The target was a glutaredoxin-related protein from Amygdalobacter: MIKVYGMPTCPDCVFVDEQIKDNANFQIIDIGANVRNLREFLSLRDKLEAFLEAKKAGSIGIPCFMLEDGTVSLNPAVVGLKQRTEADVIKGQACSLDGTGC

The starting binder was a 119-residue nanobody: QVQLVESGGGLVQAGGSLRLSCAASGITDSIYNMGWYRQAPGKERELVAGILIFIDRTYYADSVKGRFTISRDNAKNTVYLQMNSLKPEDTAVYYCAAQSTTPSQRRYWGQGTQVTVSS

The site combined a helical stretch of the target (E40 to A50) with strand residues, including K3 and M66, and a turn and strand running from E68 to V72. Hydrophobic side chains such as L44, L48 and M66 lay among the acidic E40, E49, E68 and D69. Initially, the binder's CDR1 met target L48, D69 and G70, CDR2 reached E40, K47 and M66, and CDR3 lay along L48, E49, D69, T71 and V72. Residues are numbered sequentially along each chain, with no antibody scheme.

All structures were computed, and each change was judged by how a predictive model scored the interface, with nothing measured experimentally. Every round modified the best design so far, called the reference.

## Round 1

L52->N + F54->L, in CDR2, came out ahead of the starting design in the prediction and became the reference. Binder F54 had rested against target K47, whereas L54 also reached L44 and L48, suggesting a better fit to this aliphatic surface. N52 gave up leucine's packing against target M66 and only grazed its surroundings. Elsewhere, binder N33, Y37 and L47 gained contacts with target D69 or G70, while binder Y32 and Q105 lost hydrogen bonds. Neither change could be credited alone.

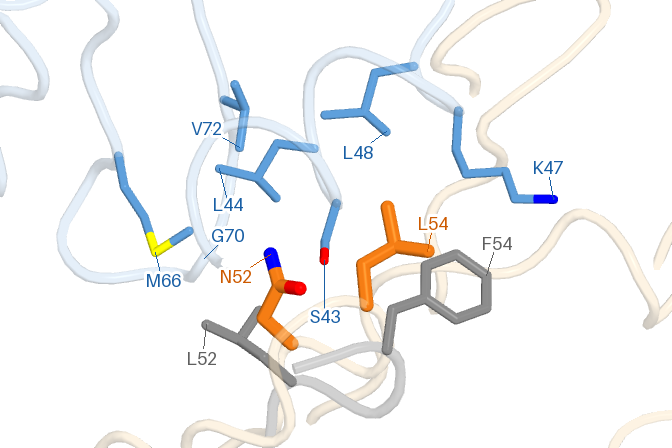
L52->N + F54->L near target L44, K47, L48 and M66, with old side chains gray, new ones orange and target residues blue. In every panel, a dashed line is a polar contact in that particular model; the text follows the consensus of the predictions, so the two can differ.

## Round 2

I55->S + Y59->W was predicted to be strongly deleterious. Binder I55 had packed against target E40, L44 and M66, and Y59 had hydrogen-bonded to the backbone of target D69. The variant could not be placed reliably. Serine offers little hydrophobic surface and tryptophan lacks tyrosine's hydroxyl, so either could have been responsible.

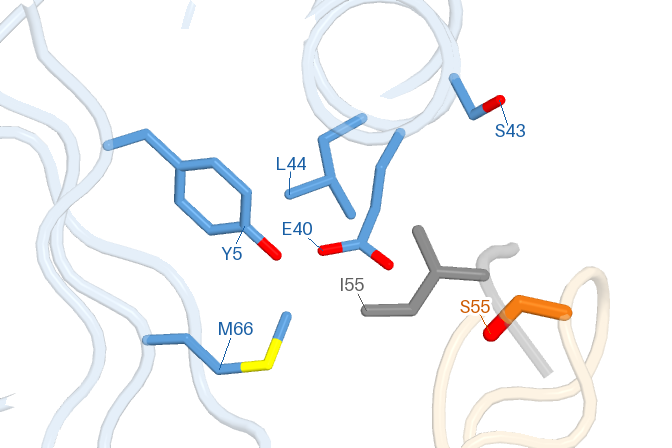
I55->S overlaid on the reference pose, near target E40, L44 and M66.

## Round 3

L54->Q + P103->S fell far behind in the prediction, leaving the binding geometry uncertain. Binder P103 had only brushed target E49, while L54 had sat against target L44, K47 and L48. A polar amide on that largely hydrophobic patch was the likelier cause, although it was not tested separately.

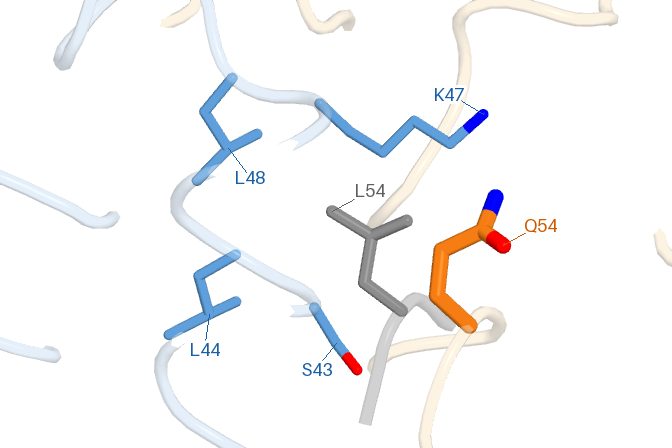
L54->Q superimposed on the reference pose, beside target L44, K47 and L48.

## Round 4

L54->F + I55->Y was markedly inferior by the score, and no dependable complex emerged. The two aliphatic residues had together covered target E40, L44, K47, L48 and M66. Because the starting binder had accommodated F54, the trouble more plausibly came from the bulk of Y55 or from two adjacent rings.

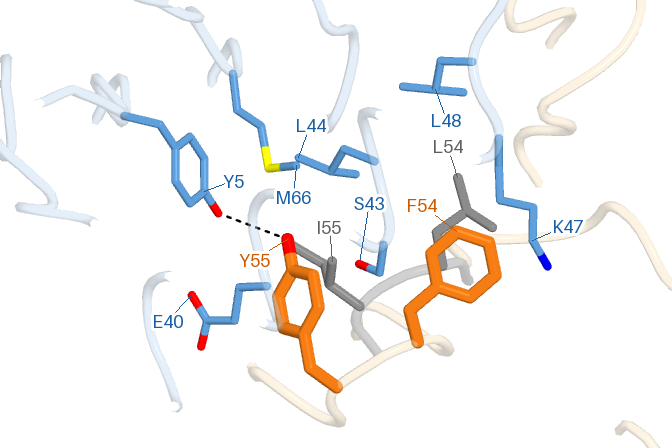
L54->F + I55->Y with target E40, L44, K47, L48 and M66.

## Round 5

P103->R + R107->G, in CDR3, was predicted to be about neutral and was not carried forward. Binder R107 had formed a salt bridge with target D69 and a hydrogen bond with T71, and neither new residue held a stable contact. New hydrogen bonds from binder N33 and N52 to the backbone of target G70 may have offset the loss.

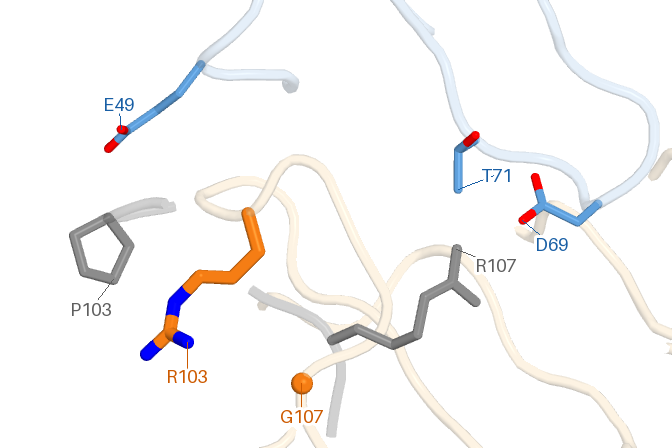
P103->R + R107->G with target E49, D69 and T71.

## Round 6

R57->T came out roughly level with the reference, which was retained. This CDR2 arginine had formed a salt bridge with target E40, whereas threonine merely skimmed target K3. Binder N52 meanwhile gained contacts with target M66 and G70. The salt bridge appeared dispensable, perhaps because water competes well for surface charges.

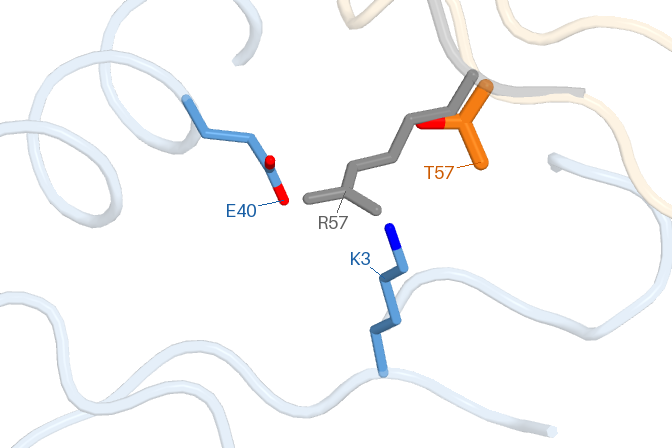
R57->T beside target K3 and E40.

## Round 7

Q99->Y + T101->W put the design far behind in the prediction. In CDR3, Q99 had hydrogen-bonded to target T71, and T101 had packed against target K47 and L48 while pairing its backbone with that of E49. The variant had no trustworthy placement, possibly because large rings prevented so close an approach.

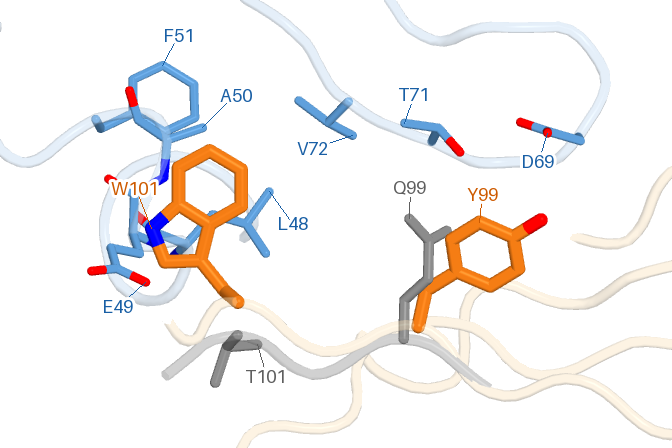
Q99->Y + T101->W overlaid on the reference pose, near target L48, E49 and T71.

## Round 8

N52->A was inferior by the score. Asparagine had lightly touched target L44, M66, G70 and V72, but alanine grazed only M66. The contacts that binder N33, Y37 and L47 had gained in round 1 disappeared, although CDR3 made new ones. N52 may therefore have helped position the binder over the target's turn, despite making little direct contact.

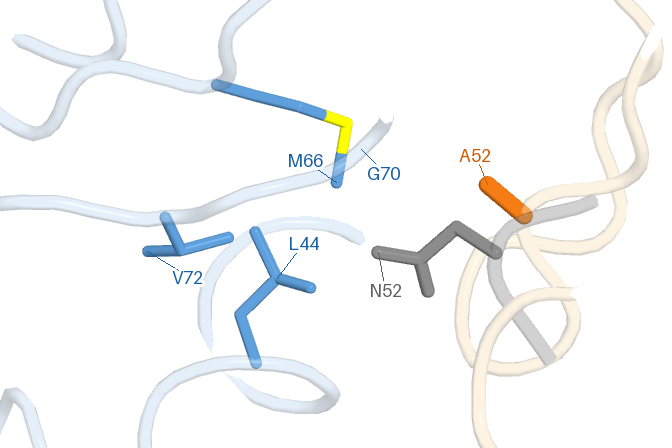
N52->A among target L44, M66, G70 and V72.

## Round 9

N52->A + Y59->L was predicted to be highly deleterious. Binder A52 held no lasting contact, and L59 only brushed target E68, losing tyrosine's packing on D69 and G70 and its bond to the D69 backbone. Binder N33 also lost its bond to that backbone. The drop exceeded that for N52->A alone, suggesting a role for the tyrosine's ring and hydroxyl.

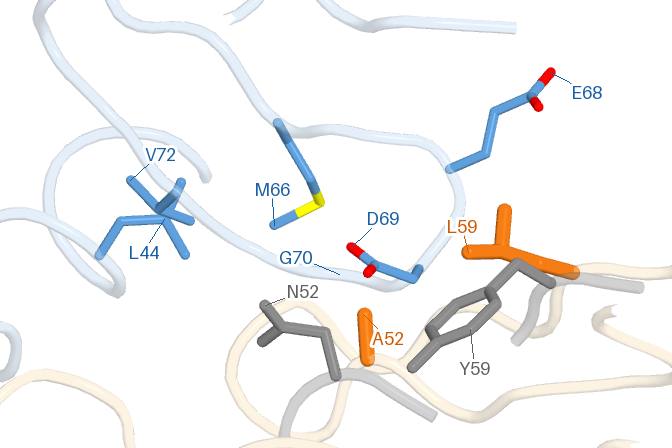
N52->A + Y59->L with target M66, E68, D69 and G70.

## Round 10

N33->Y + I55->N scored far below the reference and yielded no convincing complex. Binder N33, in CDR1, had hydrogen-bonded to the backbone of target D69 and rested on G70, where tyrosine may have been too large. Alternatively, the polar N55 may have suited target L44 and M66 poorly.

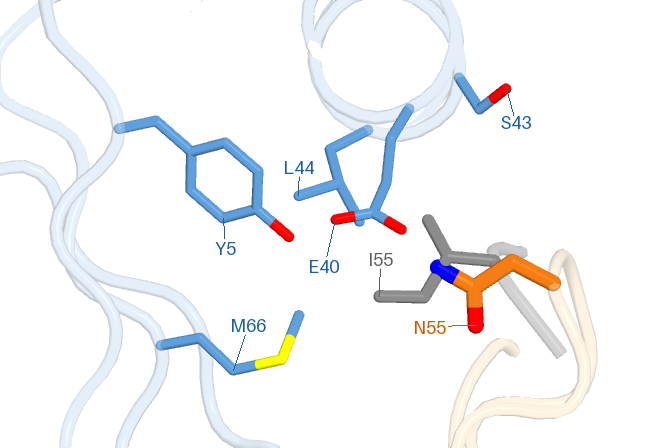
I55->N laid onto the reference pose, near target E40, L44 and M66.

## Round 11

R107->L came out far behind in the prediction. Leucine replaced neither the salt bridge to target D69 nor the hydrogen bond to T71, and binder T101 lost its backbone pairing with target E49. Since glycine had been tolerated here alongside P103->R, the missing salt bridge was an incomplete explanation. A hydrophobic side chain beside these polar groups may also have shifted CDR3.

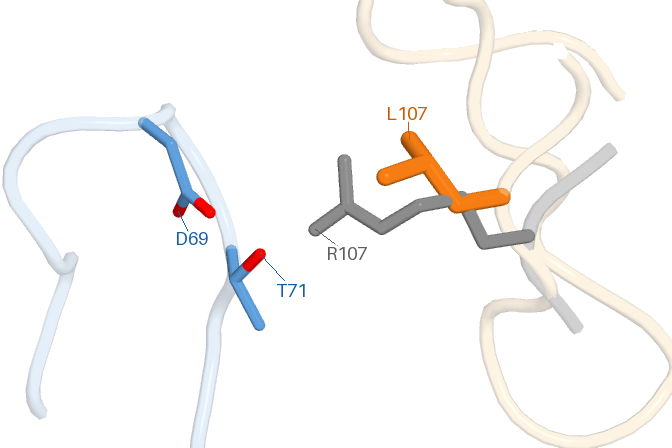
R107->L beside target D69 and T71.

## Round 12

Y59->R was predicted to be deleterious. Arginine hydrogen-bonded to the backbones of target M1, L67 and E68 and packed against E68, but abandoned D69 and G70. Binder N33, Y37 and L47 lost contacts with that same pair. The new bonds apparently did not make up for reduced coverage of the turn.

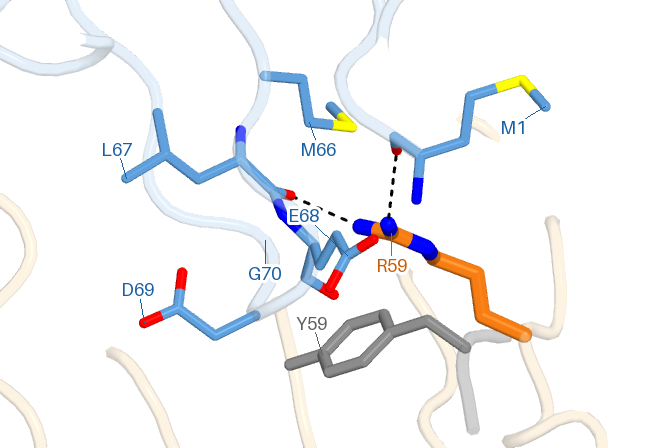
Y59->R with target M1, L67, E68, D69 and G70.

## Round 13

N52->Y + T101->Y was greatly inferior by the score, and the binder's position became uncertain. Binder N52 had lain near target L44, M66, G70 and V72, and T101 directly against target K47 to E49. Either location may have lacked room for a ring.

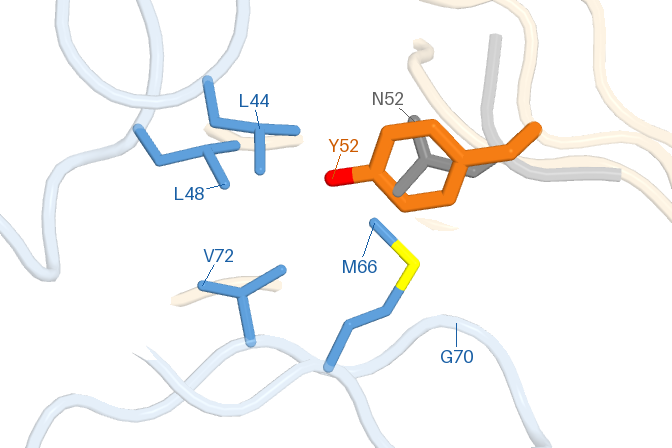
N52->Y among target L44, L48, M66, G70 and V72.

## Round 14

Q105->M + R107->T finished far behind in the prediction. Binder Q105 had made only glancing contact with target E49, A50 and V72, and neither new residue engaged the target consistently. Arginine's bonds to target D69 and T71 vanished, as did those from binder Y37 and Q99, suggesting a wider disruption of this polar network.

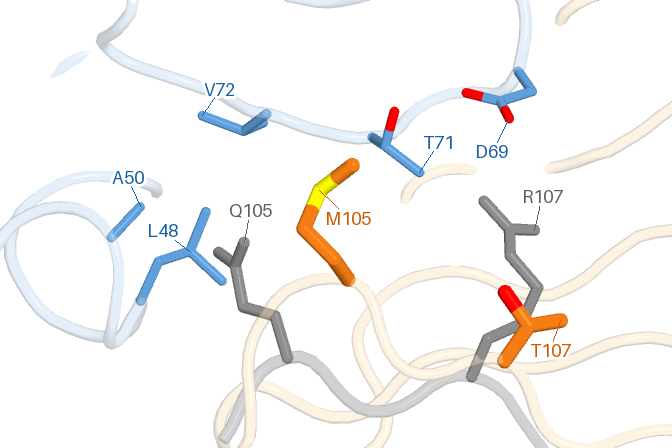
Q105->M + R107->T with target A50, D69, T71 and V72.

## Round 15

Y32->R + I55->M was predicted to be severely deleterious, with no reliable binding mode. Binder Y32, in CDR1, had packed against target L48, a poor partner for a charged group. Methionine kept position 55 hydrophobic but lacked isoleucine's branched shape, so both changes may have contributed.

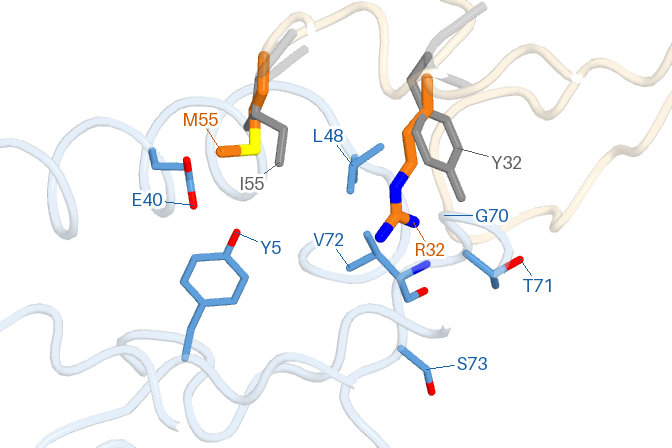
Y32->R + I55->M overlaid on the reference pose, near target E40, L48 and V72.

## Round 16

Y32->D alone left the design far behind in the prediction. The variant could not be positioned with confidence. Replacing a ring with a short carboxylate probably removed the packing against target L48, and it brought negative charge toward an already acidic site.

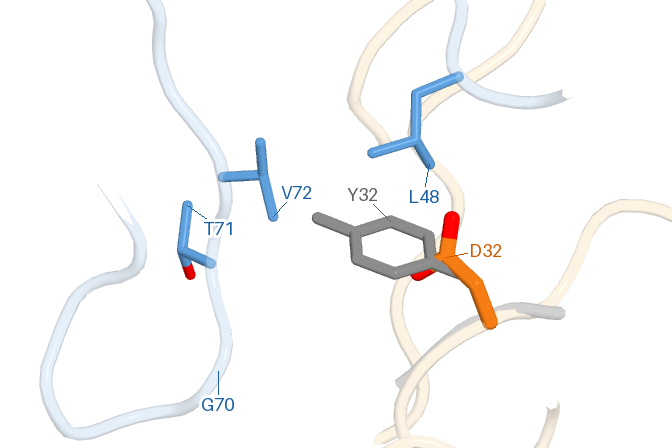
Y32->D superimposed on the reference pose, beside target L48, G70 and V72.

## Round 17

Y32->K + L54->I was also much inferior by the score and gave no well-defined complex. Both original residues had contacted target L48. The result was consistent with position 32 disfavoring either charge, although isoleucine's different branching could also have disturbed packing on target L44, K47 and L48.

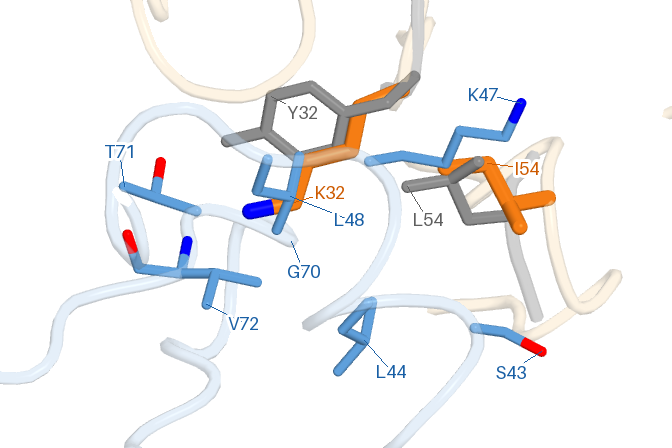
Y32->K + L54->I laid onto the reference pose, near target L44, K47, L48 and V72.

## Round 18

T102->S was predicted to be beneficial and was carried forward. This CDR3 threonine had held no stable contact, and serine only grazed target E49, so direct contacts did not explain the gain. Removing the methyl group may have let the loops settle differently: binder Y32 gained packing and a hydrogen bond at target V72, and binder N33 bonded to the backbone of target G70. Binder Y37 lost its bond to target D69.

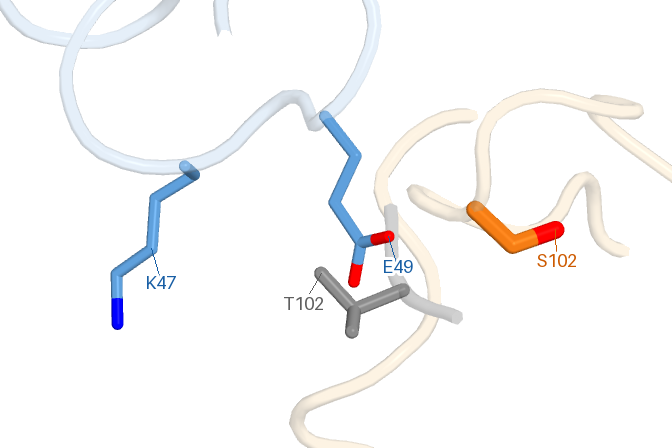
T102->S beside target K47 and E49.

## Round 19

Y32->F + P103->Y was superior by the score to the updated reference, and both changes were kept. Binder F32 lost the hydrogen bond to the backbone of target V72 but still packed against L48 and V72, suggesting that the ring mattered more than the hydroxyl. Binder Y103 retained proline's packing on target E49 and added a hydrogen bond to it through its own backbone, which unlike proline's has an amide hydrogen to donate. The two contributions were not separated.

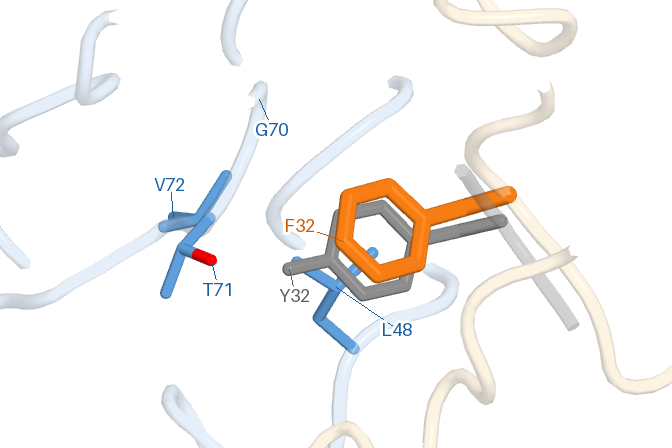
Y32->F with target L48, G70, T71 and V72.

## The resulting design

The best design carried Y32->F + L52->N + F54->L + T102->S + P103->Y. It came out far ahead of the starting nanobody, with a confidently predicted interface.

Its sequence was: QVQLVESGGGLVQAGGSLRLSCAASGITDSIFNMGWYRQAPGKERELVAGINILIDRTYYADSVKGRFTISRDNAKNTVYLQMNSLKPEDTAVYYCAAQSTSYSQRRYWGQGTQVTVSS

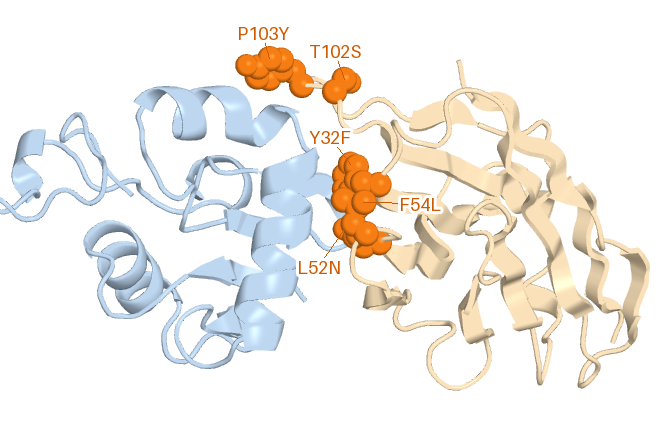
The whole final complex, with the target pale blue, the binder pale orange and side chains that differ from the start shown as orange spheres.

## What the predictions favored

On the target's hydrophobic patch, the predictions favored nonpolar side chains of matching shape: an aromatic ring at binder position 32 against target L48 and V72, and leucine at 54 against target L44 and K47, with isoleucine beside it at 55. Every variant with a charge at 32, a polar residue at 54 or any replacement at 55 fared poorly, though only Y32->D was tested alone.

Around target D69 to T71, they favored hydrogen bonding from binder N33, Y59, Q99 and R107, with N52 in apparent support. Position 107 tolerated glycine in one combination, but designs with leucine or threonine there fell far behind. The salt bridge from binder R57 appeared optional.

Beside target E49, the preferred binder had a compact T101, a small S102 and Y103, with positions 101 and 103 bonding through their backbones. Large aromatics at binder positions 33, 52, 99 and 101 appeared only in strongly disfavored pairs of changes. Overall, the predictions favored avoiding bulk at those positions, keeping the hydrophobic patch covered and preserving the hydrogen bonds to the target's D69 turn.